# Designing a minibinder against an HPr family phosphocarrier protein

The target is an HPr family phosphocarrier protein, a type of small protein that relays phosphoryl groups in bacteria.

Target sequence: MSSPEPVAVEVVVEHEHGLHLRPAARFVRLAARYGALVEVENVTRGTGRRANARSLLEVTALGVDGGHVVRLTGSGPEAATAVDALAALIRSGFAEPGER

The site spans two helical stretches of the target and their neighboring loops. One carries L21 and A25 among the positively charged R22, R26 and R29. The other follows S55 and presents L56, L57 and T60. All structures and binding outcomes here are computed predictions, not experimental measurements.

Starting design, a 90-residue minibinder: EEEEESDEEKRELLEVIREEYELIKRSGASIRDLLKFIERIMDEFEVEDEDLRRRFRSRASRPASDLDRDEVLELLREVIRRLEERLEEQ

Predicted structure:
Amino acid sequence: MSSPEPVAVEVVVEHEHGLHLRPAARFVRLAARYGALVEVENVTRGTGRRANARSLLEVTALGVDGGHVVRLTGSGPEAATAVDALAALIRSGFAEPGER
Amino acid sequence: EEEEESDEEKRELLEVIREEYELIKRSGASIRDLLKFIERIMDEFEVEDEDLRRRFRSRASRPASDLDRDEVLELLREVIRRLEERLEEQ
């Protein structure tokens, strides 16, 4: 049995509106389905600010525009699953999860 | 051009915003971030309520050091309540 390990993924937000209110709402709703702690950082802006992926206010405050790179960092029992799901949502342009 | 899905999407967004309000009460979100969040909400829902807009402008024109965090949270709560009422009046 291996120990749980933190997970980190960088992904480009190609959606033209970035993580504005509507796409951010879909993002935080998905994050809330997992028991992992996920933090989001805007790598492109480089401020060092981290947002809780479950917080709509904090996520929108990152100022993520289209073309920016974000880093997702997960910890806890479902970390890999949560980070993978959130990255997939971003890559799909915030499409509904069942569609891809 | 299509407005029907807009109402259901607005309700879903408002649910997430209401849940965020509960988190914000326990978090350390700055007054400036709260005001920006309120502005984003009012813009997204195209709020034209003159009372809400005046209350927002009054707070946004002052430095954060002159504002009470509870005062700004109360404005956010009232924006959410009025939006919920609008969506139910249909």

The binder's first helix places E9 and E15 against the target's arginines, L13 and V16 against nonpolar side chains, and E20 beside target S55. Its second helix contributes F37, R40 and E44, among others. Each step modifies the best design so far and is compared with it. Substituted residues always belong to the binder.

## Step 1: E9→D + E20→L

E9→D + E20→L renders the binder far less sticky in the prediction, with no reliable bound arrangement. In the first helix, E9 forms a salt bridge with target R22, while E20 hydrogen-bonds to target S55 and the backbone of L56 and L57. Aspartate shortens the first reach, and leucine's side chain cannot make hydrogen bonds. Either could contribute.

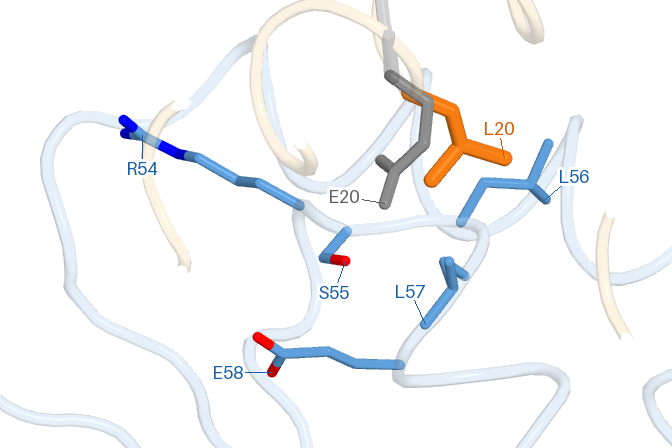
E20→L is overlaid on the earlier pose near target S55, L56 and L57, with the old side chain gray, the new one orange and target residues blue. These views use one predicted model apiece and draw its polar contacts as dashes; the text counts only contacts that most of the models share.

## Step 2: E1→S + E39→K

For E1→S + E39→K, the model expects binding to rise, and both substitutions are carried forward. Neither the N-terminal position nor position 39 in the second helix steadily touches the target, before or after, so contacts do not explain the gain.

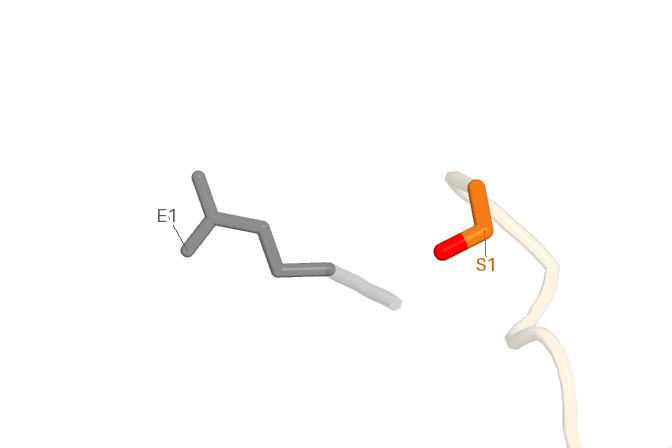
E1→S is shown with the old binder overlaid on the new pose and no target residue near enough to draw.

## Step 3: E9→V + K10→M + L13→F + F37→L

The E9→V + K10→M + L13→F + F37→L variant is predicted to be a much weaker binder. V9 rests against target R22 without the salt bridge, and M10 makes no steady contact. F13 reaches target L56 as well as L21, but L37 keeps only L57 where the larger ring also covered L56. The lost charge pairing and reduced cover may outweigh the additions, which include a bridge from binder E12 to target R29.

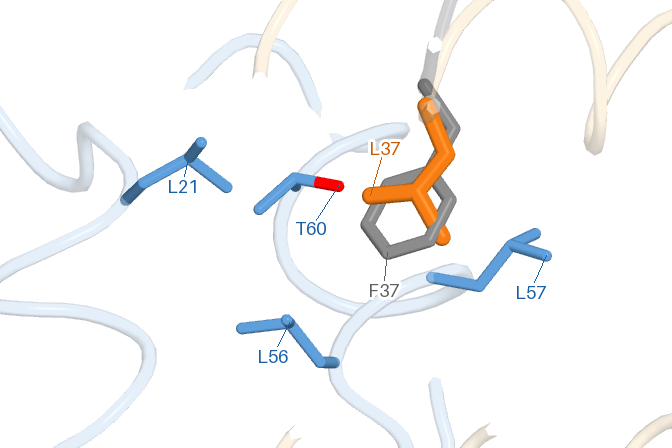
F37→L is shown with target L21, L56, L57 and T60.

## Step 4: L13→N + R40→L + I41→R + E44→M

Predicted affinity decreases sharply for L13→N + R40→L + I41→R + E44→M, and the model cannot place the binder with confidence. The substitutions remove R40's hydrogen bond to the target T60 backbone and E44's salt bridge to target R22. They also put polar side chains at 13 and 41, beside target L21, plausibly a poor match for its nonpolar surface.

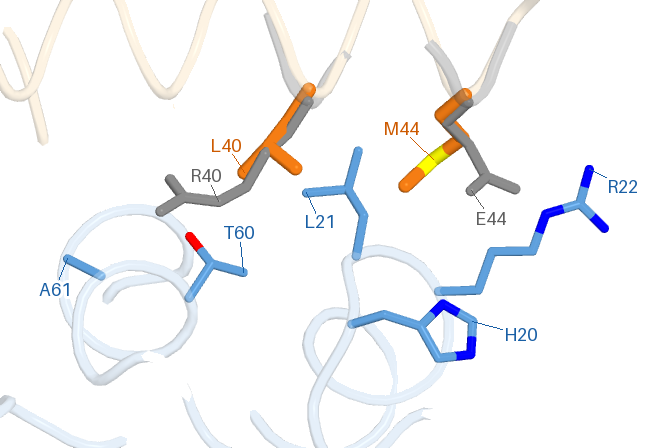
E44→M + R40→L is overlaid on the earlier pose near target L21, R22 and T60.

## Step 5: E19→W + L23→W + R40→M + I41→W

With E19→W + L23→W + R40→M + I41→W, modelled affinity falls steeply. The tryptophans find little to hold: W19 has no steady partner, W23 grazes target S55, and W41 grazes target L56. M40 lies against target L21 and T60 but gives up the hydrogen bond, and binder E20 stops packing against target L57. The added bulk may disturb the fit.

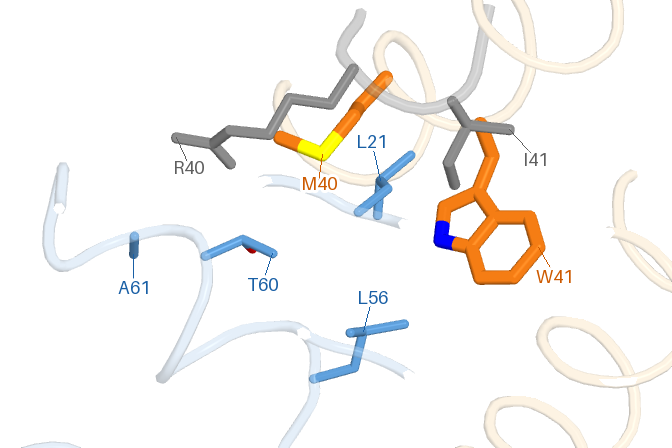
R40→M + I41→W is shown with target L21, L56, T60 and A61.

## Step 6: L13→A + I24→V + F37→M + E44→D

The L13→A + I24→V + F37→M + E44→D variant loses heavily on predicted affinity. A13 meets target R22 instead of L21, V24 no longer reaches target L57, and M37 only brushes that leucine. D44 retains a salt bridge to target R22, although binder E9 loses its own. Thinner packing over the target's leucines is a likely cost.

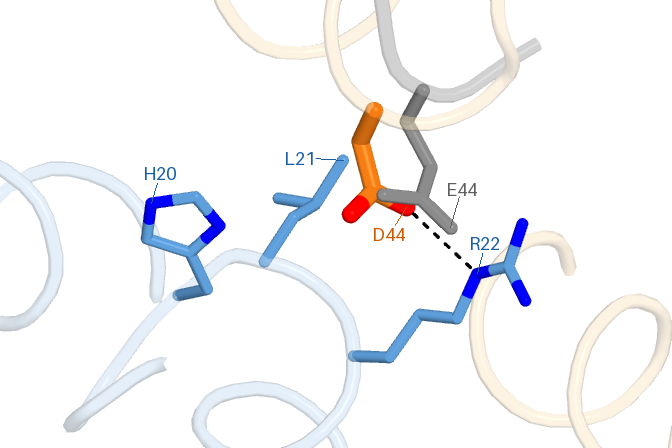
E44→D is shown with target H20, L21 and R22.

## Step 7: S6→W + I17→F + L23→W + E44→D

S6→W + I17→F + L23→W + E44→D leaves the binder much less sticky in the model. W6 gains contact with target R22, F17 settles against target L21 and L56, and W23 stays peripheral. D44 preserves the salt bridge, while binder L13 shifts from target L21 to R22. Crowding is possible, but these contacts do not clearly explain so large a loss.

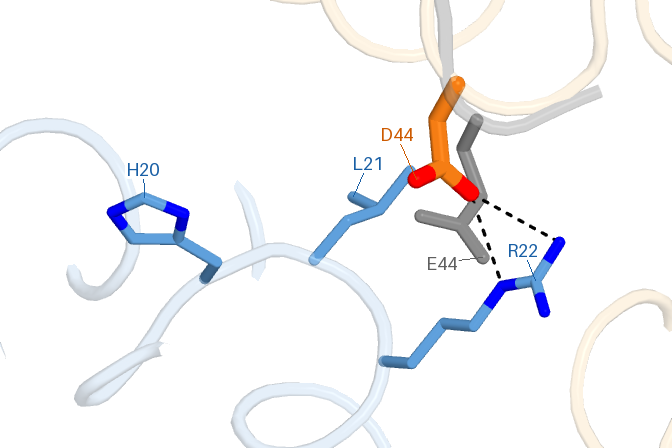
E44→D is shown beside target H20, L21 and R22.

## Step 8: E12→I + E20→P + D33→S + E44→K

For E12→I + E20→P + D33→S + E44→K, the model expects binding to fall a long way and finds no dependable pose. Positions 12 and 33 have little contact to lose. Proline, however, removes E20's hydrogen bonds and can distort the first helix, while K44 puts a positive charge where glutamate paired with target R22.

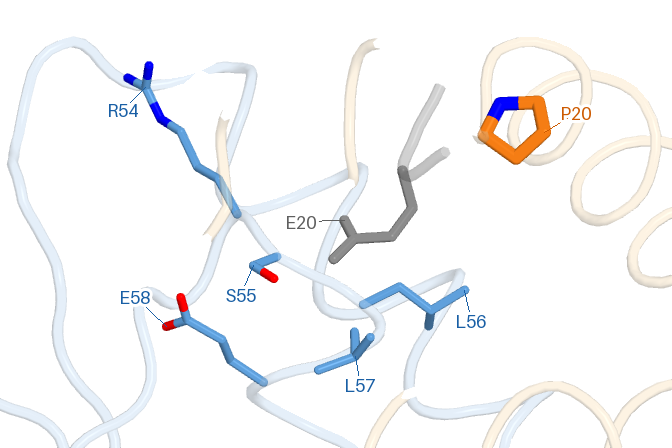
E20→P is overlaid on the earlier pose near target S55, L56 and L57.

## Step 9: K10→W + E20→M + F37→S + R40→Q

The K10→W + E20→M + F37→S + R40→Q variant is a far weaker binder by prediction, and its placement is uncertain. Methionine cannot reproduce E20's hydrogen bonding, and serine is too small to replace F37 over target L56 and L57. Losing both kinds of contact at one patch probably hurts, though the other substitutions may share responsibility.

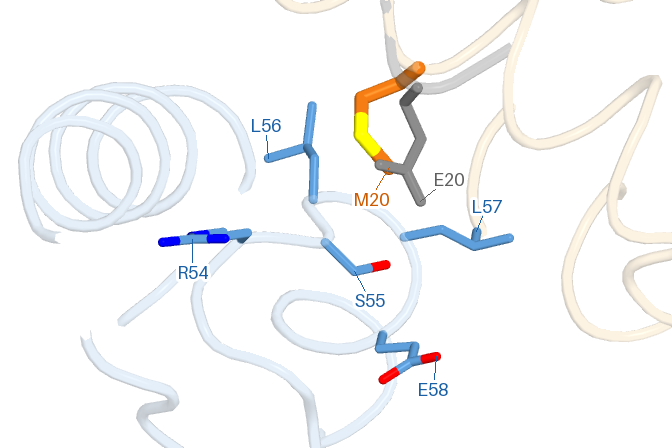
E20→M is shown with target R54 through E58.

## Step 10: E12→L + E20→A + R40→N + E44→D

Computed affinity decreases for E12→L + E20→A + R40→N + E44→D, though less drastically than in step 9. A20 touches target L56 without glutamate's hydrogen bonds, and N40 scarcely reaches target T60. L12 gains contact with target R29, and D44 still bridges to target R22. The complex stays defined, perhaps because alanine fits where bulkier replacements or proline do not.

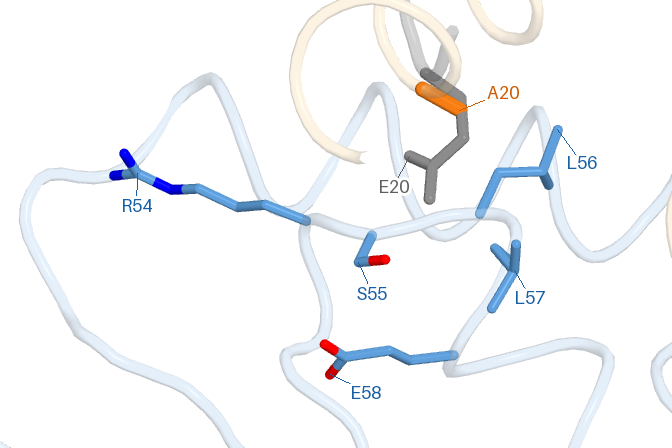
E20→A is shown with target R54 through E58.

## Step 11: E9→Q + R26→K

With E9→Q + R26→K, predicted affinity stays about where it was, and the variant is not kept. Q9 exchanges the salt bridge for glancing contacts with target R22, R26 and E99. The binder's own position 26 has no steady contact either way. The charge at position 9 therefore appears dispensable.

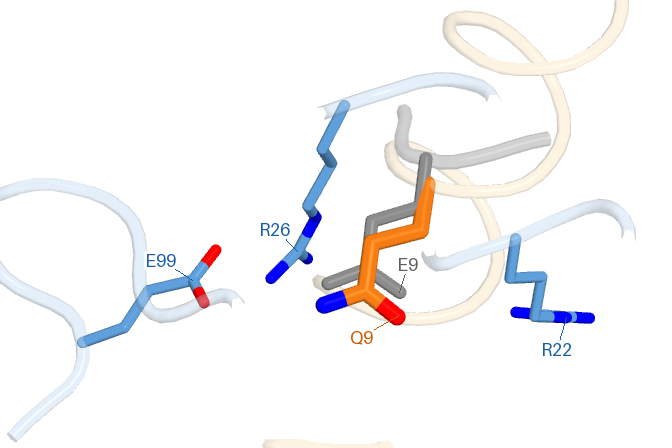
E9→Q is shown with target R22, R26 and E99.

## Step 12: E9→Q + R40→K

The E9→Q + R40→K variant roughly ties on modelled affinity and is also set aside. Here Q9 hydrogen-bonds to target R22. K40 loses the bond to the target T60 backbone but lies along T60 and L21, suggesting that a long, positively charged side chain can serve without that bond.

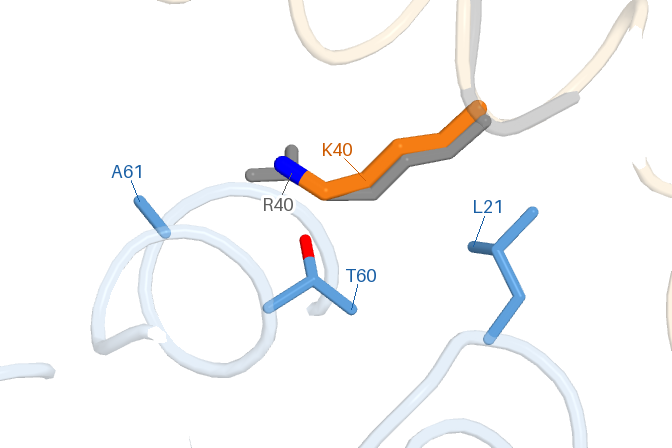
R40→K is shown with target L21, T60 and A61.

## Step 13: E15→D + E20→F + R40→I + E44→S

E15→D + E20→F + R40→I + E44→S makes the binder far less sticky in the calculation, with no trustworthy pose. D15 shortens a side chain that only skims target R29. Likelier costs are the nonpolar ring replacing E20's hydrogen bonds and the shorter side chains at 40 and 44, which previously packed against target T60 and L21, respectively.

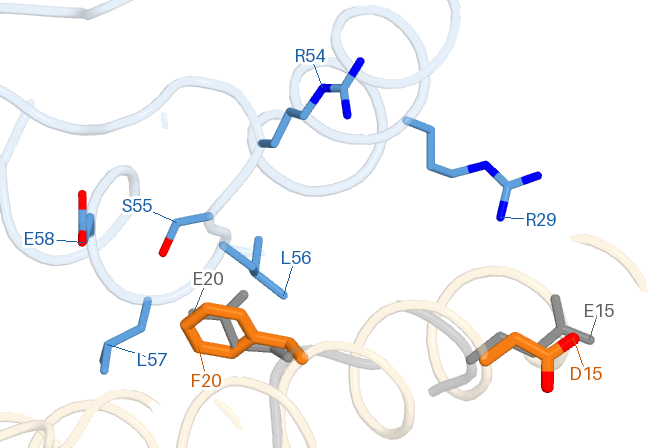
E20→F + E15→D is shown with target R29 and R54 through E58.

## Step 14: E5→M + D33→E + L34→I + E44→F

For E5→M + D33→E + L34→I + E44→F, the model expects binding to rise, and this becomes the best design so far. F44 trades the salt bridge for packing against both target L21 and R22. In the N-terminal loop, M5 also lies against R22, where glutamate had no steady contact. Positions 33 and 34 remain marginal, and binder L13 loses contact with target L21.

Arginine's aliphatic stem and flat guanidinium group can both accept nonpolar partners, which may explain the gain. No substitution is tested alone, so the credit belongs to the set.

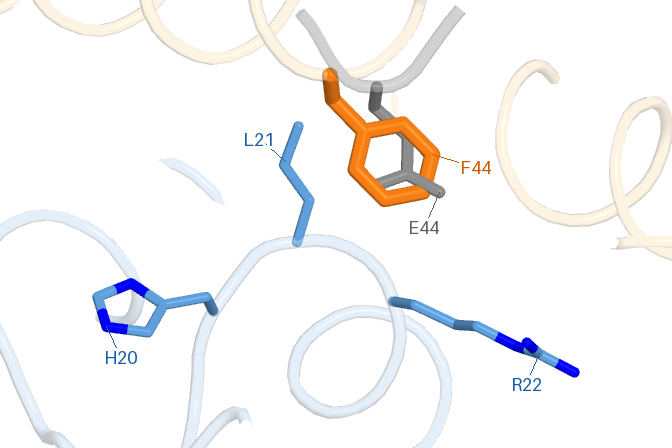
E44→F is shown with target H20, L21 and R22.

## Step 15: E2→L + E19→I

The E2→L + E19→I variant is predicted to be neither stronger nor weaker to any clear degree, and is not adopted. Position 2 stays clear of the target. I19 gives up a salt bridge to target R29, binder E15 loses its bridge too, and binder V16 now packs against that arginine. These charge pairs seem replaceable.

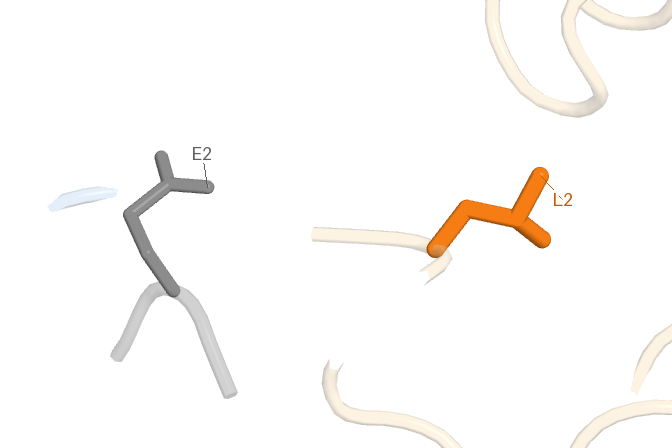
E2→L is shown with the old binder overlaid on the new pose and no target residue within drawing range.

## Step 16: E20→L + A29→I

Predicted affinity decreases greatly for E20→L + A29→I, leaving no reliable pose. The binder's loop residue A29 only just meets target L57, and isoleucine might crowd it. Leucine at 20 again removes the hydrogen bonds to target S55, L56 and L57. It is the one substitution shared with step 1, which makes it the likelier cause.

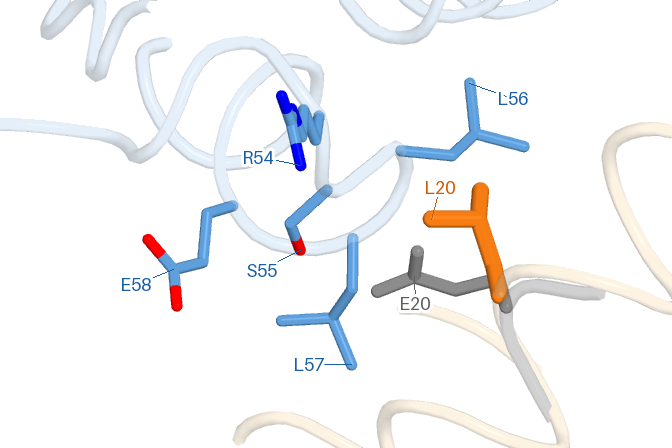
E20→L is overlaid on the earlier pose beside target R54 through E58.

## The resulting design and what the target wants

The best design overall comes from step 14 and carries E1→S + E5→M + D33→E + L34→I + E39→K + E44→F. It is predicted to bind better than the starting design, with a confidently modelled interface.

Final sequence: SEEEMSDEEKRELLEVIREEYELIKRSGASIREILKFIKRIMDFFEVEDEDLRRRFRSRASRPASDLDRDEVLELLREVIRRLEERLEEQ

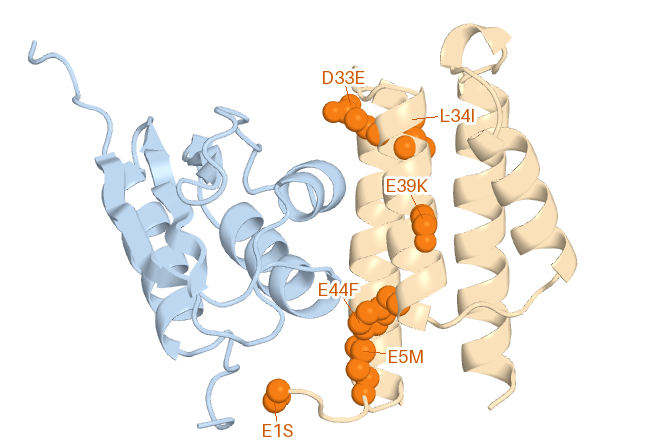
The final complex shows the target in pale blue and the binder in pale orange, with side chains that differ from the start as orange spheres.

Above all, the predictions favor glutamate at binder position 20. It hydrogen-bonds to target S55 and the backbone of L56 and L57, where exposed amide groups at the start of a helix would suit a carboxylate. Every variant replacing it fares worse, although each carries other substitutions too.

Around that anchor, they favor nonpolar cover: binder V16 against target A25 and L56, I24 against L57, and F37 across both leucines. At binder position 40, arginine or lysine suits target T60. Binder F44 against target L21 and R22, together with M5 against R22, belongs to the best combination. Glutamates at binder positions 9, 15 and 19 complement the target's arginines, but their salt bridges appear optional.

The predictions argue against replacing binder E20, thinning the packing over the target's leucines, and loading the interface and its rim with tryptophans.